A glycine sits in a helix at the binding site of Barrier-to-autointegration factor-like protein, the target here. With no side chain of its own, it leaves the backbone open to approach among neighbouring valines and leucines. The binder is a 116-residue nanobody (VHH). All structures and binding effects described here are model predictions, not experimental findings.

Target sequence: MSSTSQKHRNFVAEPMGEKPVTELAGVGEVLGSRLESQGFDKASVVLGQFLVLKKNKELFQDWMKDVCGANTKQSSDCYQCLSDWCDEFL

Starting binder: QLQLVESGGGLVQAGGSLRLSCTASGSTDVMGWFRQGPGKEREFVATIFLEIDFTYYADSVKGRFTISRDNAKNTLYLQMNSLKSEDTAVYYCAALSLSDGIGFVWGKGTRVTVSS

Structure prediction before any mutation:
Amino acid sequence: MSSTSQKHRNFVAEPMGEKPVTELAGVGEVLGSRLESQGFDKASVVLGQFLVLKKNKELFQDWMKDVCGANTKQSSDCYQCLSDWCDEFL
Amino acid sequence: QLQLVESGGGLVQAGGSLRLSCTASGSTDVMGWFRQGPGKEREFVATIFLEIDFTYYADSVKGRFTISRDNAKNTLYLQMNSLKSEDTAVYYCAALSLSDGIGFVWGKGTRVTVSS
Repeated sequence: MSSTSQKHRNFVAEPMGEKPVTELAGVGEVLGSRLESQGFDKASVVLGQFLVLKKNKELFQDWMKDVCGANTKQSSDCYQCLSDWCDEFL
Repeated sequence: QLQLVESGGGLVQAGGSLRLSCTASGSTDVMGWFRQGPGKEREFVATIFLEIDFTYYADSVKGRFTISRDNAKNTLYLQMNSLKSEDTAVYYCAALSLSDGIGFVWGKGTRVTVSS
């Protein structure tokens, strides 16, 4: 039972609102703290970067690696979470 | 309706500098620069998050290009130094508003030609 996490399903079930960045799939306490230290404290701000990069997966993953040290799995999970949220609500 | 107008493009010799401007007609949350060289796909250059003043650059331009903003003029800038022939492209300003009906907008582009 592993195609999507519970965290992923919870995030895409409703509008993003003011949710902290740590509610994004792939973003735990460590990555969340690093993102927050750069000013990316809310999921909506990360969504902004995702959208301005035109949903390009490689660019988004490179950005996450650079900004918070995400590995490929973490950034892929976050990418898919944002992509699925956008498909549902945009 | 949000509109973006770029300016500042032109012909410049390698090693030279240019400053591009992009004036937005309304509120934006994230702005950035992209470019498209001859026969290439449009590629990312730089972004700036306006509320948090965070900037991010493509590896190919780090240390040479600086993105900035003048809030009073609602204008985004790209300072391009140490220009190379591979920087030749049409440069597009892009902006995103996170309000209802999230809007993504491109400008018409400004041409930069770097001669050797």

Numbering is sequential along each chain and follows no antibody scheme. The glycine is target G48, and in the starting design binder V30, F49 and L96 pack against it. Nearby, target V52 meets binder V30, T47 and F104. Target F40 is contacted by binder F49, I52 and F54, while target W63 and D66 lie against binder Y56. Every edit is made in the binder, and each mutant is compared with the incumbent, the best design so far.

## Mutant 1: T47F

After T47F, the binder is predicted to bind more loosely. Binder T47 rests against target V52, whereas the phenylalanine mutant has no reliable modelled pose. A plausible inference is that a space suited to a small side chain cannot take an aromatic ring. T47 stays.

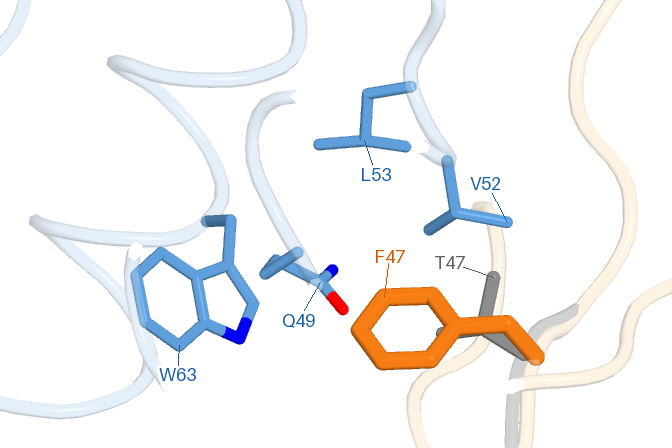
T47F laid onto the incumbent's pose, with the old side chain in gray, the new one in orange and target Q49, V52, L53 and W63 in blue. Only one of the repeated predictions is pictured each time, with dashes for its possible hydrogen bonds; the text counts only contacts that most of the models share.

## Mutant 2: V30N

Assuming the binder acquires V30N, the complex is predicted to be about as stable as before. Asparagine keeps valine's packing on target G48 and V52 and adds a hydrogen bond to the G48 backbone, but binder F49 loses contact with target Q49. That loss, or the cost of stripping water from an amide, may cancel the gain. The edit is not kept.

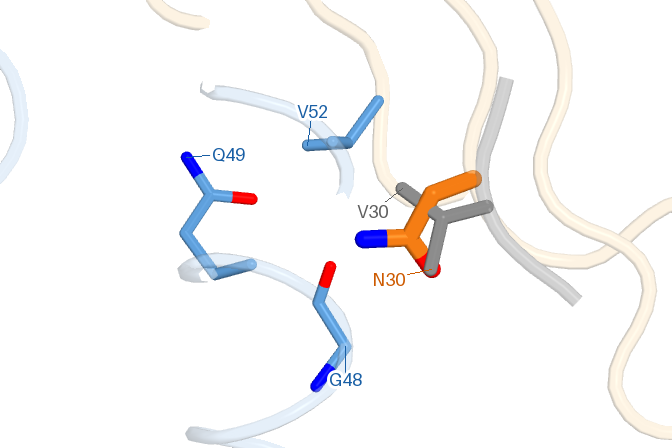
V30N beside target G48, Q49 and V52.

## Mutant 3: Y56I

Y56I is predicted to weaken binding. The tyrosine packs on target W63 and D66 and hydrogen-bonds to D66; the isoleucine mutant cannot be placed with confidence. A branched hydrocarbon with no hydrogen-bonding group may be a poor match for this partly polar patch. The incumbent stands.

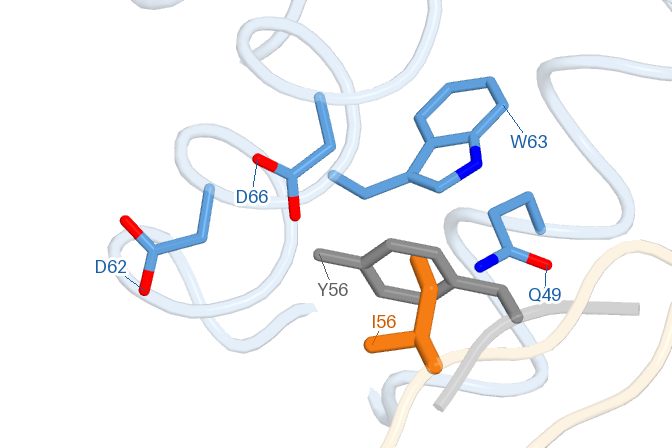
Y56I with target Q49, D62, W63 and D66.

## Mutant 4: F104M

Relative to the incumbent, F104M makes the modelled interaction neither clearly stronger nor weaker. Methionine covers target V52 and K54 as the ring does, suggesting that a flexible hydrophobic chain can do the same job. Binder F34 gains contact with target K54, and binder Y56 a hydrogen bond to the target W63 backbone, without evident benefit. F104 stays.

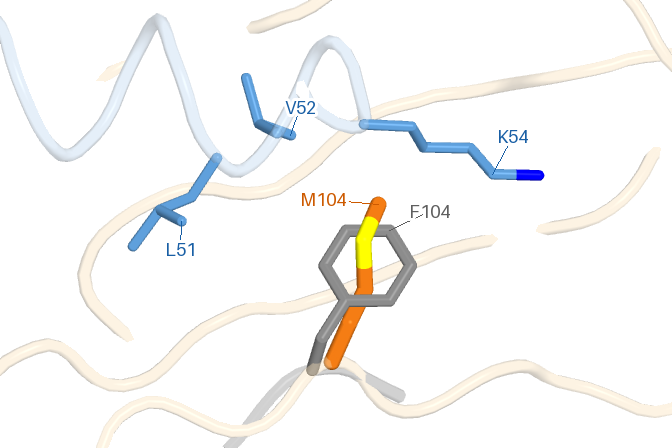
F104M near target L51, V52 and K54.

## Mutant 5: L98D

Predicted consequence of L98D: weakened binding. The leucine only grazes target S44, G48 and L51, yet with aspartate no dependable pose emerges. Even at so light a contact, a carboxylate probably pays to shed water beside a largely nonpolar surface. L98 is retained.

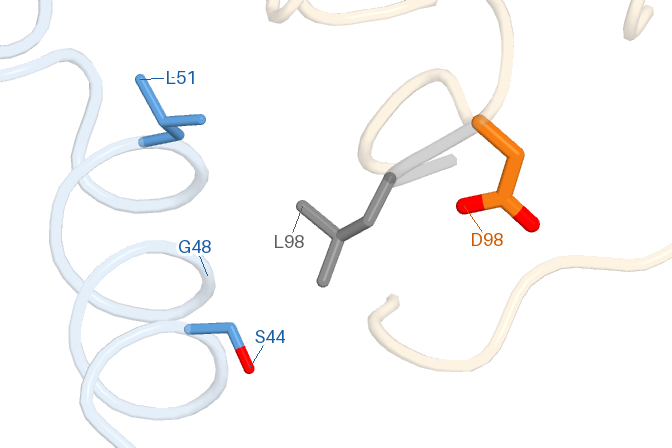
L98D overlaid on the incumbent's pose, with target S44, G48 and L51.

## Mutant 6: G103H

After G103H, the binder is expected to bind much as before. Neither glycine nor histidine holds a lasting contact with the target, although binder I102 and F104 on either side do in the incumbent. The added ring presumably lies clear of the interface. G103 stays.

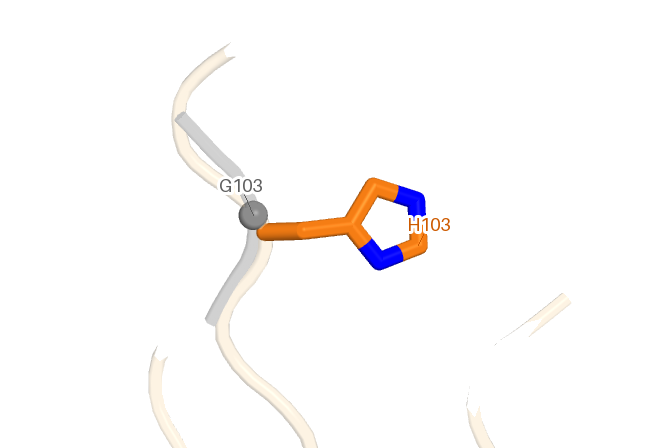
G103H, with no target residue close enough to be drawn.

## Mutant 7: Y56R

Assuming the binder acquires Y56R, the complex is expected to be less stable. Arginine could in principle pair with target D66, tyrosine's hydrogen-bond partner, but the mutant yields no trustworthy pose to support this. Its long, charged side chain may be hard to accommodate beside target W63. The edit is dropped.

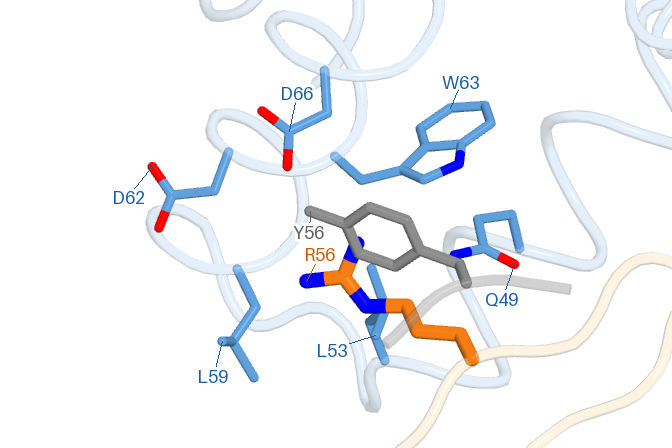
Y56R among target Q49, L53, L59, D62, W63 and D66.

## Mutant 8: F54V

F54V weakens predicted binding. The binder's phenylalanine spans target Q38, F40 and V67, and with valine the pose becomes uncertain. Valine is still hydrophobic, so the likely shortfall is in reach and flat ring surface against target F40. The incumbent is unchanged.

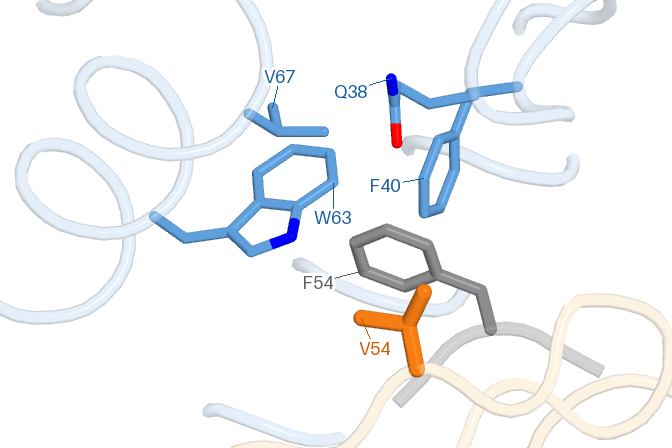
F54V with target Q38, F40, W63 and V67.

## Mutant 9: F54T

Relative to the incumbent, F54T makes the computed interaction weaker. Again no reliable arrangement replaces the ring's packing on target Q38, F40 and V67. Threonine has roughly valine's shape, and a hydroxyl so close to the backbone apparently cannot make up for the missing ring. The edit is set aside.

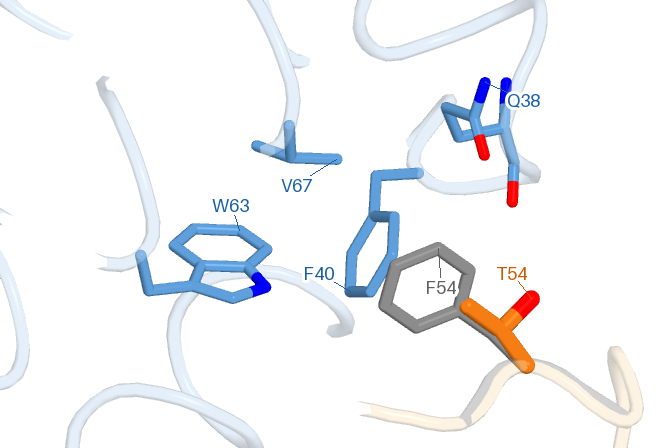
F54T superposed on the incumbent's pose, with target Q38, F40, W63 and V67.

## Mutant 10: F54Y

Predicted consequence of F54Y: strengthened binding. Tyrosine preserves the packing on target Q38, F40 and V67, and also packs on and hydrogen-bonds to target W63. Binder Y56 gains a hydrogen bond to the backbone of that same tryptophan. Set beside threonine, this suggests that a hydroxyl helps when a ring fills the space and carries it out to a partner. The F54Y mutant becomes the incumbent.

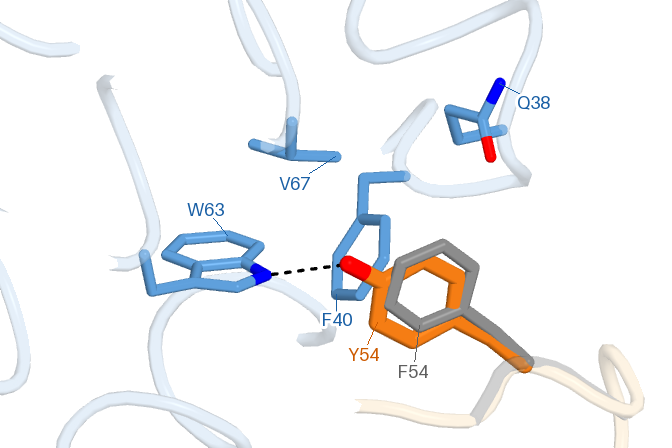
F54Y beside target Q38, F40, W63 and V67.

## Mutant 11: L98V

After L98V, the binder is predicted to bind more loosely. In the new incumbent, binder L98 packs on target G48; the valine mutant has no well-defined pose. Since both valine and aspartate fall short, the position may need leucine's length as well as its nonpolar character to reach the glycine. L98 stays.

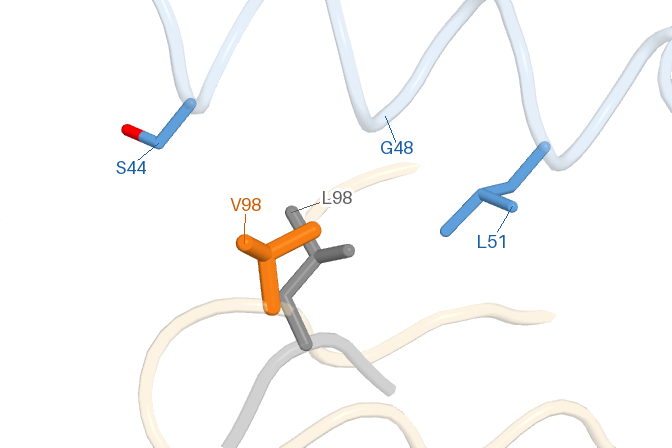
L98V near target S44, G48 and L51.

## Mutant 12: T47Y

Assuming the binder acquires T47Y, the complex is predicted to be far less stable. Threonine's contact with target V52 gives way to a pose too uncertain to read. Together with T47F, this points to aromatic bulk as the likely problem, with or without a hydroxyl. T47 is retained.

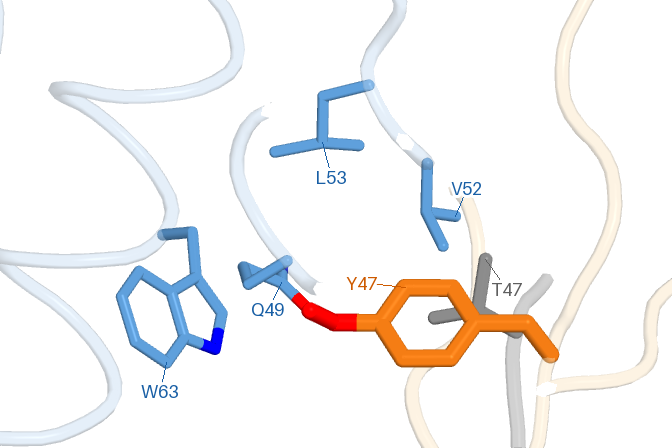
T47Y with target Q49, V52, L53 and W63.

## Mutant 13: Y56D

Y56D is predicted to weaken binding greatly. The incumbent's tyrosine packs on target W63 and D66 and hydrogen-bonds to the W63 backbone, while the mutant cannot be positioned reliably. Charge repulsion is a reasonable inference, because aspartate would bring a negative charge near target D62 and D66. The edit is dropped.

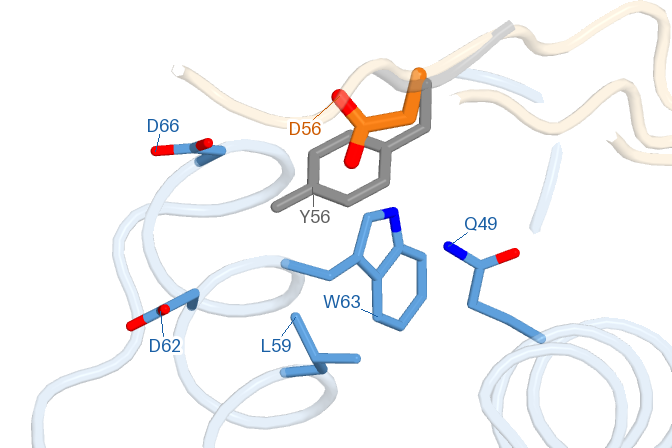
Y56D laid onto the incumbent's pose, with target Q49, L59, D62, W63 and D66.

## Mutant 14: F104L

Relative to the incumbent, F104L leaves the modelled interaction about as strong. Leucine keeps the contact with target V52 and gives up the one with target K54. As with methionine, hydrophobic bulk seems sufficient here without a ring, and the lysine contact appears to matter little. F104 stays.

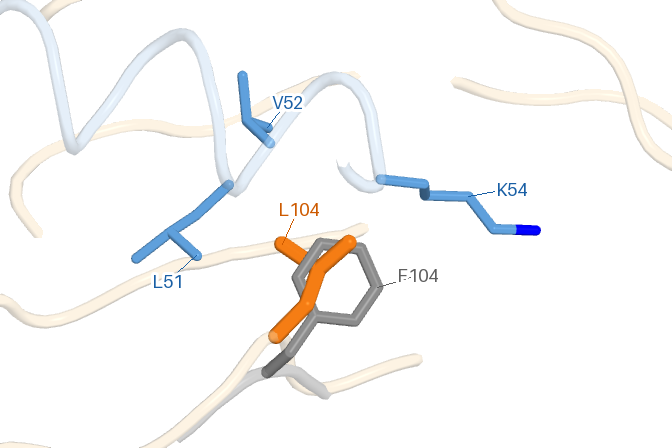
F104L beside target L51, V52 and K54.

## Mutant 15: I52Y

Predicted consequence of I52Y: greatly weakened binding. Binder I52 lies against the target loop residues G39 and F40, and the tyrosine mutant finds no convincing pose. Packing on a glycine brings a side chain close to the backbone, which may leave no room for a long, rigid ring. I52 is retained.

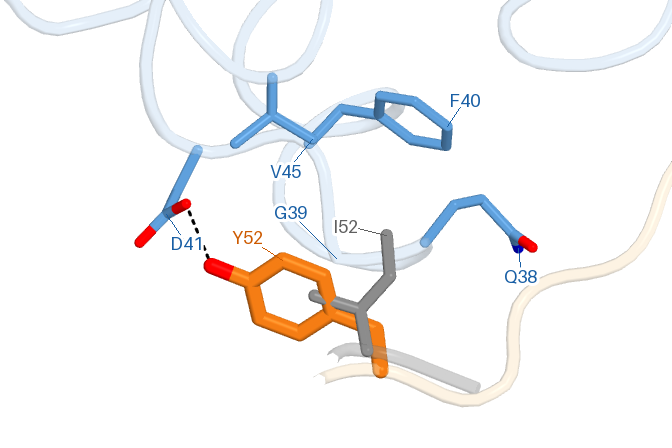
I52Y with target Q38, G39, F40, D41 and V45.

## Mutant 16: V30I

After V30I, the binder is predicted to bind more tightly. In the incumbent, binder V30 touches only target V52. Isoleucine reaches target G48 as well, and binder L96 gains contact with target V52. The extra carbon plausibly fills the hollow over the glycine without the desolvation cost of asparagine, which also reaches it. V30I/F54Y is now the incumbent.

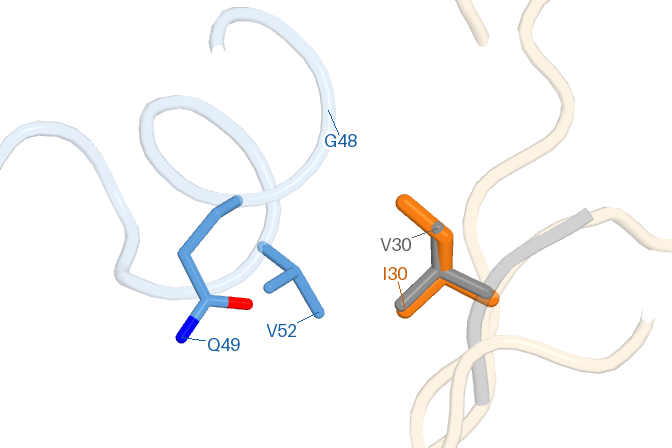
V30I near target G48, Q49 and V52.

## Mutant 17: F49L

Assuming the binder acquires F49L, the complex is expected to be far less stable. Binder F49 bridges target F40, V45, G48 and Q49, of which leucine keeps only F40 and Q49. The losses spread: binder Y54 leaves target Q38, and binder L96 leaves target G48 and V52. The broad ring thus seems to seat its neighbours as well as itself. F49 stays.

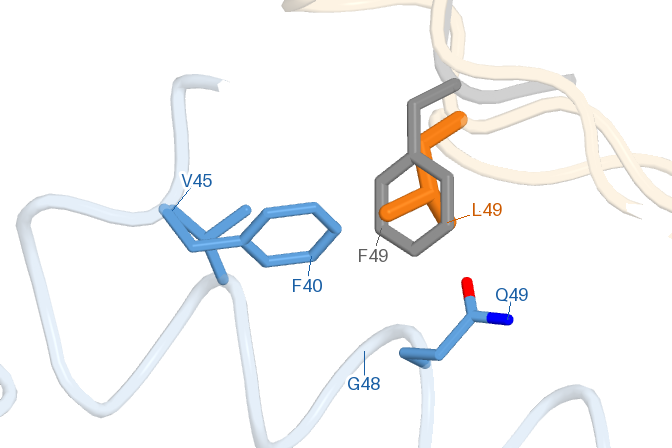
F49L with target F40, V45, G48 and Q49.

## Mutant 18: Y56N

Y56N is predicted to strengthen binding. Tyrosine's packing and hydrogen bonds with target W63 and D66 are exchanged for a hydrogen bond to target Q49. Binder F34 and F44 gain contact with target V52, and binder F104 with target L51. Binder Y54 loses target Q38 and V67, but binder D59 no longer sits close to the like charge of target D66.

A compact, neutral amide may let the binder settle differently against the helix while satisfying a polar partner. That reading also fits the other edits here, since isoleucine is nonpolar, arginine long and charged, and aspartate similar in size but negative. The edit is kept.

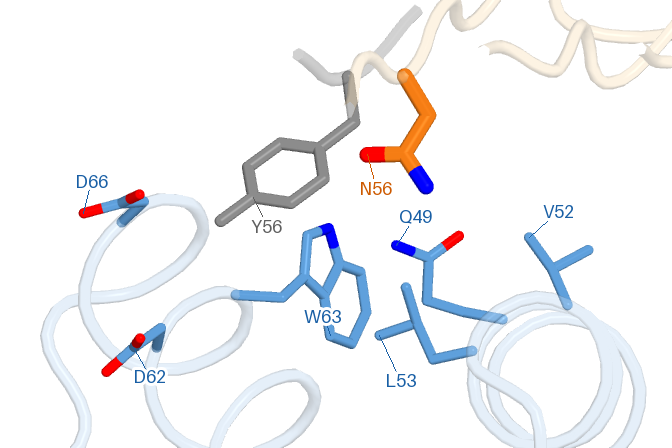
Y56N among target Q49, V52, L53, D62, W63 and D66.

## The best design

The best design overall is V30I/F54Y/Y56N. It is predicted to bind far better than the start, and its interface is modelled with confidence.

Final binder: QLQLVESGGGLVQAGGSLRLSCTASGSTDIMGWFRQGPGKEREFVATIFLEIDYTNYADSVKGRFTISRDNAKNTLYLQMNSLKSEDTAVYYCAALSLSDGIGFVWGKGTRVTVSS

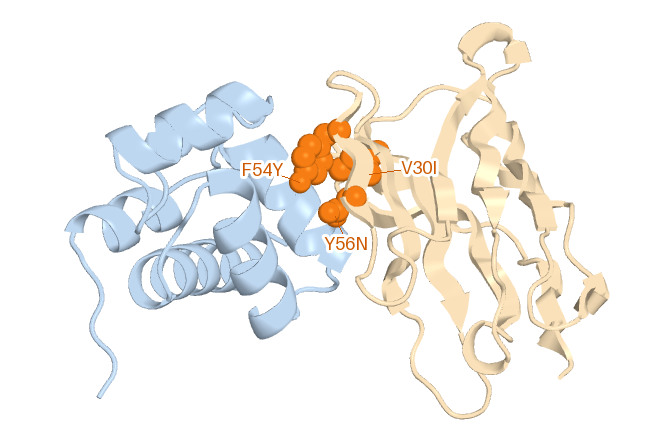
The whole final complex, with the target in pale blue, the binder in pale orange and the side chains changed by V30I/F54Y/Y56N as orange spheres.

## What this target wants

The predictions favor close-fitting nonpolar cover over target G48, L51 and V52. On the binder, that means a broad aromatic ring at 49, isoleucine at 30 and leucine at 98. Binder F34, F44, L96 and I102 add packing, though no mutant tests them. Binder position 104 is more forgiving, with phenylalanine, methionine and leucine faring about equally.

Around target F40 and W63, the predictions favor isoleucine at binder position 52 and tyrosine at 54, whose ring packs on the phenylalanine while its hydroxyl can bond to the tryptophan. Binder position 56 does best with a small, neutral amide that hydrogen-bonds to target Q49.

The binder edits that the predictions advise against are aromatic bulk at 47 or 52, smaller side chains at 49, 54 or 98, and a charged or branched nonpolar residue at 56, especially an acid near target D62 and D66. Most of those mutants lack a reliable pose, so the reasons for their poor showing remain inferences.